# Designing a minibinder against a Flavobacteriaceae cytosine methyltransferase

Burying a nonpolar side chain favors association, but burying a charge costs energy unless a partner replaces the water it loses. This site poses both problems at once, because its leucine, isoleucine, proline and phenylalanine lie among lysine, arginine and glutamate. The target is a Flavobacteriaceae cytosine methyltransferase, possibly a single domain of it, and the binder is a helical protein of 94 residues. All structures and mutation effects here are computed predictions, not measurements.

Target sequence: MKKKNLITSRRELRQNLTPAEAQLWKYIQKKQLAGRKFRRQHQIENYIVDFYCAKEKIIIELDGEIHFNTVNREQDYLRDKHLMKLGYKVLRFENKQVFEDLKQILNEIESNFKNV

Starting binder sequence: QSLLERVEDLMLSLMPEFYAALGERRRRRGRSEEGDEIERIFWSEFEYLFALAQEYGEIAEENEELREAADEGIEDVAAAAREINRAALRLLAQ

Predicted starting complex, target first:
């Protein structure tokens, strides 16, 4: 962290993808998960979701470890119910699961694909 | 493959190693506040370093004049990530 004069302070850094998003993307991009195309940072109404598969209407959300505070959990719950009412399937994983249990995550995503 | 992409792949490869060590510790000692704190600090530092490498990558792409310095910054991030991982693995082994 001693590199001079090229980088703003820590608090000013931009983030394009988190490590968990980058990791999961490596395994779902380019239709490699059962031929399905996923998009990153896709807008649905006023929401931006982490990943979206249009063919299956599947939304994938990666959360930081904490929804410690009950307001955030309630907002996520209401958001998910709204998206489900619109016909989307919302799959939510913790960031750490992407590194601890990646195979299980991929299997769960795929298990929600229609077999026809 | 760009230098940034190679360093991102390296950094992402450290995470399964970390979680394997954390799991080993939990088998030996059970879930503990110390293990949880190590995980929290490691994740926070790792996310910061990952973002920093991406910022250097943007500088390298946008500024030919700064490319060599930005590439050096990316390599410094890789070294820092290895150091943080090594320290975390040492703590988890205790």
């Amino acid at each position: 962290m001693k590199k001079k004069n090229l980088i703003t302070s820590r608090r000013e850094l931009r983030q394009n993808l988190t490590p968990a998003e980058a990791q999961l993307w490596k395994y779902i991009q380019k239709k490699q998960l059962a031929g399905r195309k996923f998009r990153r940072q896709h807008q649905i109404e006023n929401y931006i979701v982490d990943f979206y598969c249009a063919k299956e209407k599947i939304i994938i959300e990666l959360d930081g470890e904490i929804h410690f505070n009950t307001v955030n959990r309630e907002q996520d719950y209401l958001r998910d119910k709204h998206l489900m009412k619109l016909g989307y399937k919302v799959l939510r994983f913790e960031n750490k699961q992407v590194f601890e249990d990646l195979k299980q995550i991929l299997n769960e995503i795929e298990s929600n694909f229609k077999n026809v | 493959q760009s230098l940034l992409e190679r360093v991102e792949d390296l950094m992402l490869s450290l995470m399964p190693e970390f979680y394997a060590a954390l799991g080993e510790r939990r088998r030996r000692r059970g879930r503990s506040e110390e293990g949880d704190e190590i995980e929290r600090i490691f994740w926070s530092e790792f996310e910061y370093l990952f973002a920093l490498a991406q910022e250097y990558g943007e500088i390298a792409e946008e500024n030919e004049e700064l490319r060599e310095a930005a590439d050096e910054g990316i390599e410094d991030v890789a070294a820092a990530a290895r150091e943080i991982n090594r320290a975390a693995l040492r703590l988890l082994a205790q």

At the start, the binder's first two helices cover the target's Pro19 and Phe99, while the far end of helix 2 and the following loop reach the target's Leu6 and Ile7. Each step mutates the best design so far and is compared with it.

## Step 1: D76R

D76R is predicted to underperform the starting design by a wide margin. The binder's Asp76, in helix 3, has no consistent target contact, yet with arginine there the complex cannot be placed reliably. The position lies near the target's Lys2 and Lys3, so swapping a negative charge for a positive one plausibly turns attraction into repulsion.

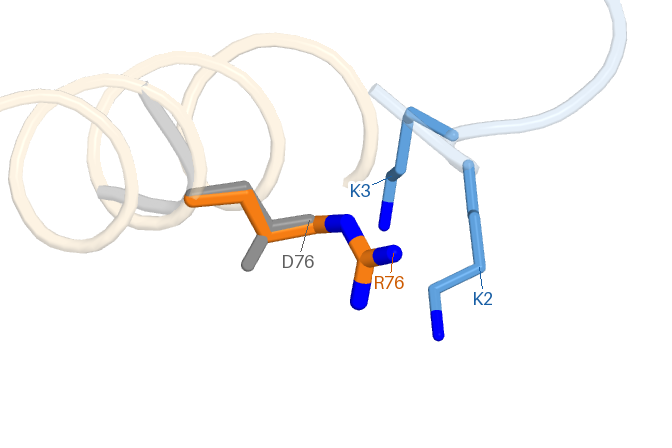
D76R near target Lys2 and Lys3, with the variant laid onto the earlier design's pose; the old side chain is gray, the new one orange and target residues blue. In every panel, a dashed line is a polar contact in that particular model; a bond that most other predictions lack is treated as absent in the text.

## Step 2: L12A

Modeling suggests that with L12A the binder loses much of its affinity. Its Leu12, in helix 1, nestles among the target's Pro19, Ala22, Gln23 and Phe99. With alanine, no dependable binding arrangement emerges. A methyl group is presumably too small to fill this largely nonpolar space.

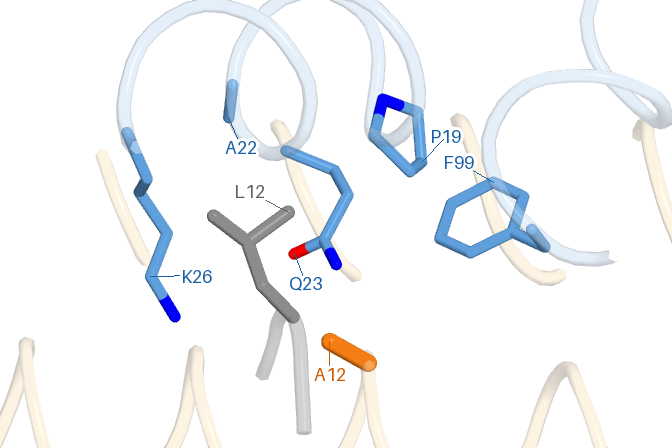
L12A with target Pro19, Ala22, Gln23, Lys26 and Phe99.

## Step 3: E72D

After E72D, the binder is expected to bind as before. The mutation shortens a helix 3 side chain while preserving its charge, and neither version makes a lasting contact with the target.

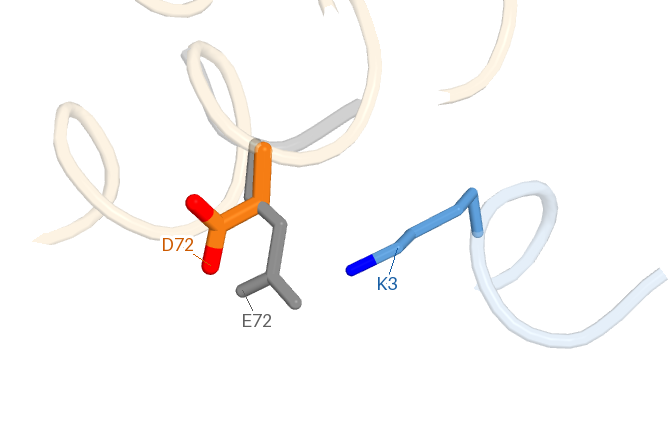
E72D with target Lys3.

## Step 4: M15L/Y19E

With M15L/Y19E in place, predicted binding is far worse. In binder helix 1, Met15 rests on the target's Phe99, and Tyr19 lies against its Lys96, Phe99 and Glu100. The double mutant has no trustworthy placement. Glutamate removes an aromatic ring and could bring like charges together, while branched leucine may fit less well than flexible methionine. Their shares of the loss cannot be separated.

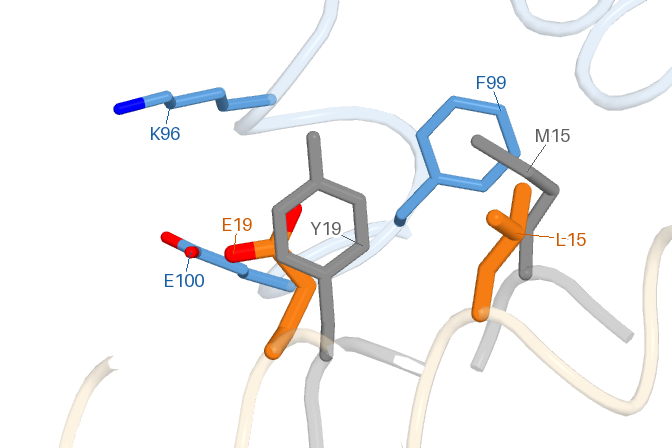
M15L/Y19E with target Lys96, Phe99 and Glu100.

## Step 5: E8M

With E8M included, the binder is predicted to outbind the starting design, and this variant becomes the best design so far. Neither side chain at this helix 1 position touches the target consistently, so the contacts do not explain the gain. One possibility is that an uncharged, nonpolar residue sits more comfortably near the target's Leu17.

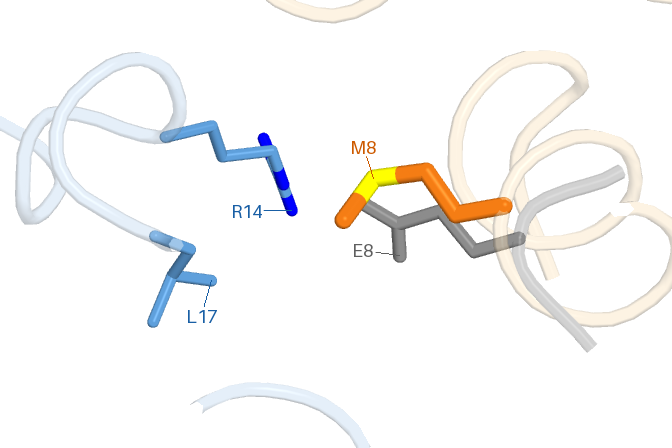
E8M with target Arg14 and Leu17.

## Step 6: L12N

L12N underperforms the best design so far in the prediction and is dropped. The binder's new Asn12 still meets the target's Pro19 and Phe99 and hydrogen bonds to the Pro19 backbone, but leucine's contacts with Ala22 and Gln23 disappear and the binder shifts. Together with the alanine result, this suggests that the position needs nonpolar bulk, which a hydrogen bond does not replace.

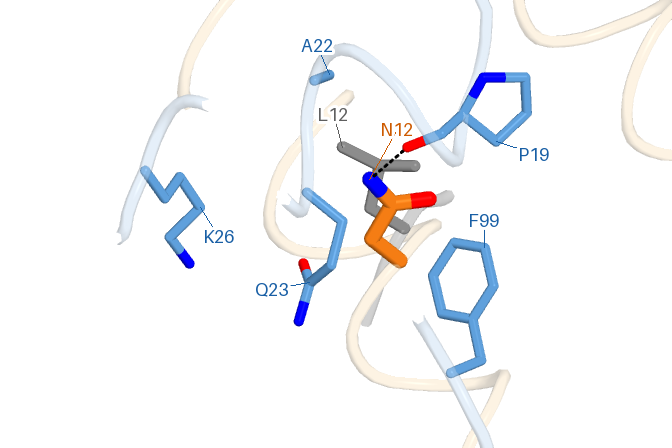
L12N with target Pro19, Ala22, Gln23, Lys26 and Phe99.

## Step 7: R26Q

Modeling indicates that the binder retains its affinity upon R26Q. Neither arginine nor glutamine at this helix 1 position engages the target steadily. The positive charge seems dispensable here, although the target's Glu100 is nearby. Arginine stays.

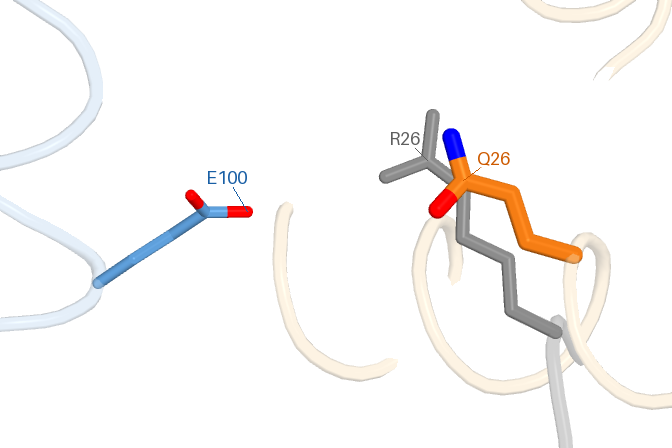
R26Q with target Glu100.

## Step 8: L4R

After L4R, predicted binding is essentially unchanged. Binder position 4, early in helix 1, stays clear of the target with either residue. Unlike position 76, it accepts a positive charge, perhaps because the side chain can remain in water. Leucine is kept.

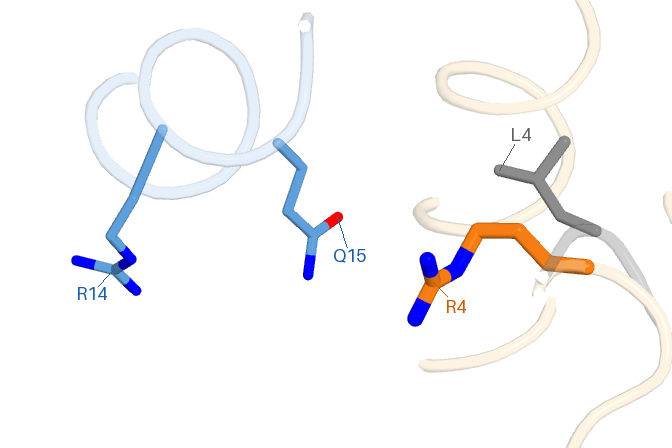
L4R with target Arg14 and Gln15.

## Step 9: E58D

With E58D in place, the modeled complex is about as favorable as before. Both acids at this position in binder helix 2 lack a stable target partner, so the shorter reach has no evident cost or benefit.

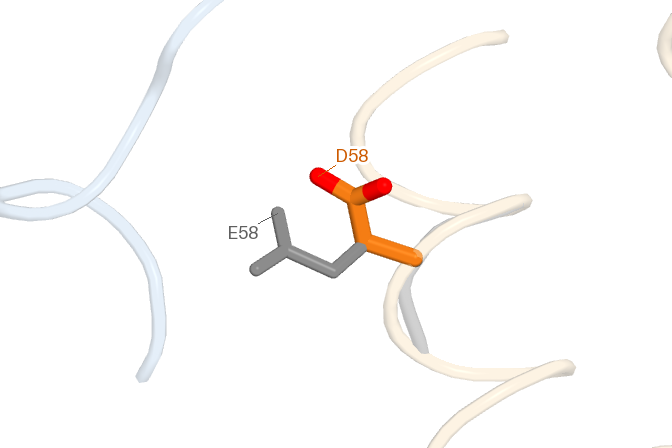
E58D, with the old binder laid onto the new pose and no target residue close enough to be drawn.

## Step 10: E58A/E75R

A binder carrying E58A/E75R is expected to track the best design so far closely. Neither position 58 in helix 2 nor position 75 in helix 3 holds onto the target, before or after. The binder's Glu55 gains a hydrogen bond to the target's Asn16 without a net benefit, and the pair is set aside. Arginine is thus tolerated right beside position 76, suggesting that the trouble in step 1 is local.

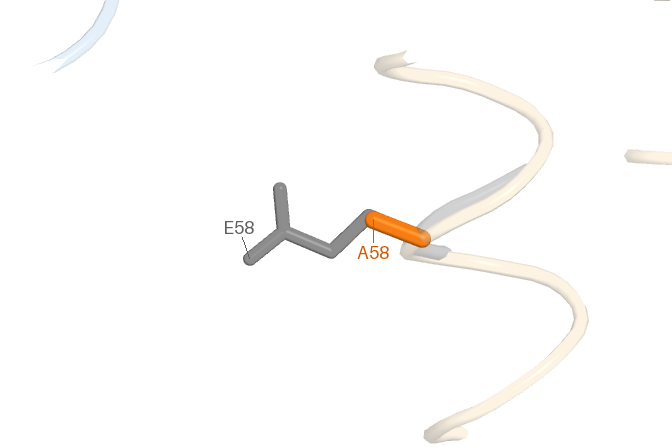
E58A, with the old binder laid onto the new pose and no target residue close enough to be drawn.

## Step 11: P16V

P16V is predicted to outperform the best design so far and is carried forward with E8M. The binder's Pro16 has no regular target contact, whereas valine grazes the target's Gln23 and Phe99. Nearby, the binder's Met15 gains contact with the target's Pro19, and its Phe46 loses that contact. Proline lacks the backbone NH that helical hydrogen bonding uses, so replacing it may let helix 1 settle better against the target.

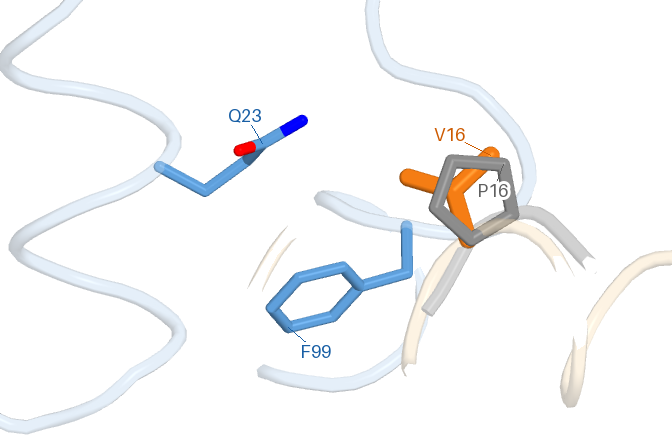
P16V with target Gln23 and Phe99, the old binder laid onto the new pose.

## Step 12: Q54M

Modeling suggests that the binder loses affinity upon Q54M. Its Gln54, in helix 2, lies along the target's Asn16 and Leu17 and hydrogen bonds to the Leu17 backbone. Methionine touches Arg14 and Leu17 but makes no such bond. The exposed loop backbone apparently favors a polar partner, and glutamine stays.

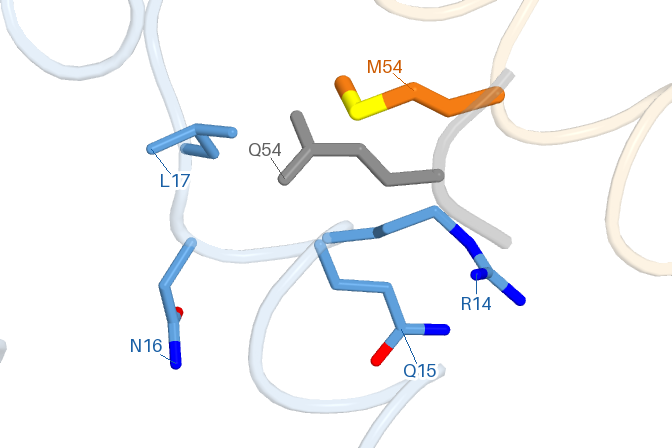
Q54M with target Arg14, Gln15, Asn16 and Leu17.

## Step 13: E39Q

After E39Q, the binder is predicted to bind much as before. Its Glu39, in helix 2, starts out in a salt bridge with the target's Lys96 but by now only brushes it. Glutamine hydrogen bonds to the target's Glu100, while the binder's Tyr19 loses contact with Lys96. These changes may offset each other, and the mutation is not kept.

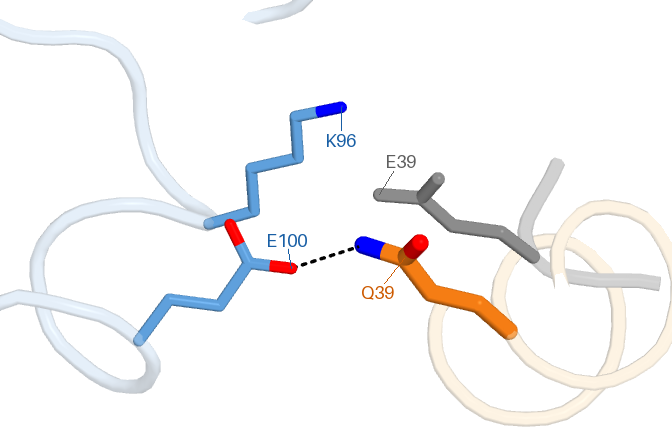
E39Q with target Lys96 and Glu100.

## Step 14: R31D/E39Q

With R31D/E39Q in place, computed binding is again about the same. The binder's loop residue Arg31 sits close to the target's like-charged Lys96. Aspartate removes that pairing but finds no partner, and the binder's Gln39 only skims the target's Lys96 and Glu100. These charges seem to matter little, perhaps because water screens them.

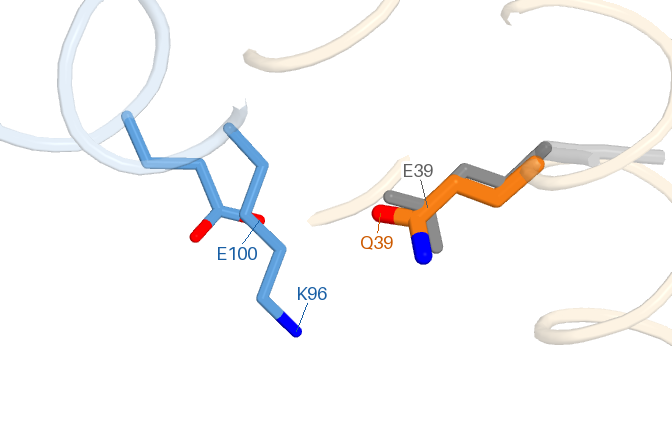
E39Q with target Lys96 and Glu100.

## Step 15: M8L

With M8L included, the binder is expected to keep pace with the best design so far. Its Met8 now lightly touches the target's Leu17, and leucine gives up that contact at no apparent cost. The gain in step 5 may therefore reflect removing glutamate or adding nonpolar character, rather than anything unique to methionine, which is retained.

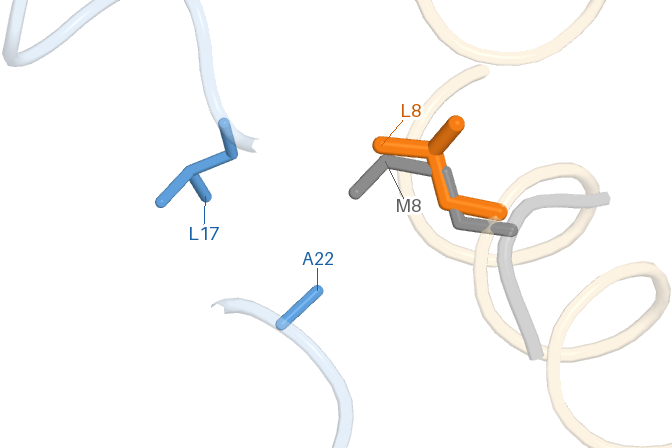
M8L with target Leu17 and Ala22.

## Step 16: L52M

L52M matches the best design so far in predicted binding. The binder's Leu52, in helix 2, leans on the target's Ile7, and methionine does not maintain that contact. Other helix 2 residues also cover Ile7, which may explain the tolerance. Leucine remains.

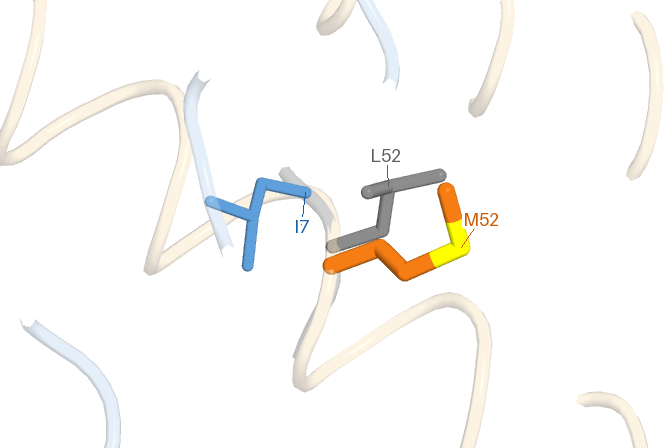
L52M with target Ile7.

## Step 17: E58I/L66F

Modeling suggests that the binder gains affinity upon E58I/L66F, and both mutations are carried forward. Its Glu58 has been marginally touching the target's Arg11 and Glu12, whereas isoleucine makes no steady contact. In the binder's loop after helix 2, Leu66 meets the target's Leu6, and the larger phenylalanine reaches both Leu6 and Met1. Wider nonpolar coverage is a plausible cause, but this step cannot assign the credit to either mutation.

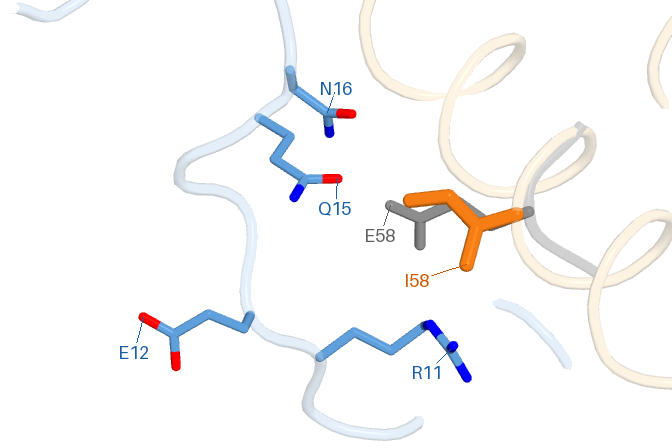
E58I with target Arg11, Glu12, Gln15 and Asn16.

## Step 18: E45A/I58E

After E45A/I58E, predicted binding is about the same, and the pair is not adopted. Neither helix 2 position contacts the target consistently, before or after. Since restoring the binder's Glu58 leaves the gain intact, Phe66 is its likelier source, although E45A keeps this from being a clean test. Phe66 also loses contact with the target's Met1 here, so that particular contact seems unnecessary.

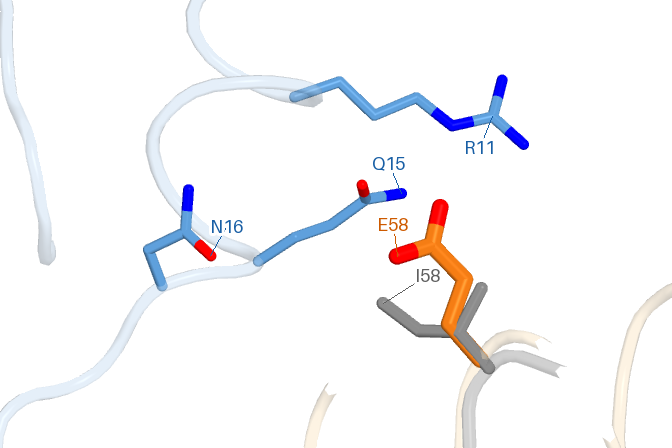
I58E with target Arg11, Gln15 and Asn16.

## The resulting design

The best design overall comes from step 17 and carries E8M/P16V/E58I/L66F. It is predicted to bind far better than the starting design, and its interface is modeled with confidence.

Final binder sequence: QSLLERVMDLMLSLMVEFYAALGERRRRRGRSEEGDEIERIFWSEFEYLFALAQEYGIIAEENEEFREAADEGIEDVAAAAREINRAALRLLAQ

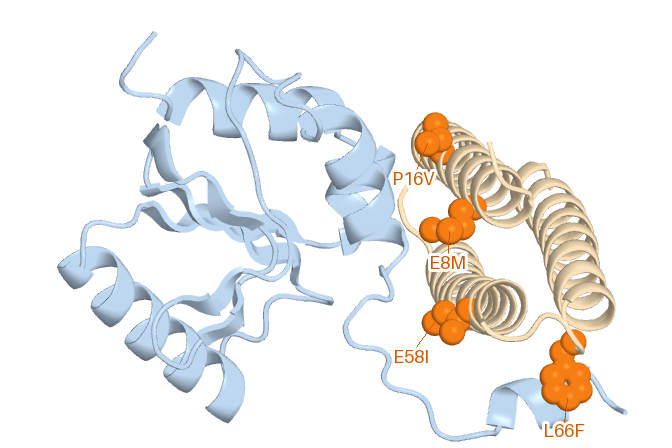
The whole final complex, with the target pale blue, the binder pale orange and side chains that differ from the start shown as orange spheres.

## What this target wants from a binder

The predictions favor nonpolar coverage of the target's Pro19, Ala22 and Phe99. Binder position 12 does best with leucine, and the Met15/Tyr19 pair is worth preserving. The binder's Trp43 and Phe50 add aromatic contacts in this region, though neither is tested by mutation. Nearby, methionine or leucine is favored at binder position 8, and valine over proline at position 16.

Around the target's Leu6 and Ile7, the modeled interface uses the binder's Tyr56, Ile59 and Phe66, with a large nonpolar residue probably helpful at 66. Among polar residues, the predictions favor the binder's Gln54, which hydrogen bonds to the target's Leu17 backbone, and Asp76, which forms a salt bridge with the target's Lys3 in the final model. Binder positions 4, 26, 31, 39, 45, 52, 58, 72 and 75 tolerate the substitutions tried.

The changes to avoid, according to the predictions, are a small or polar residue at binder position 12, the M15L/Y19E combination, loss of the hydrogen-bonding side chain at 54 and a positive charge at 76.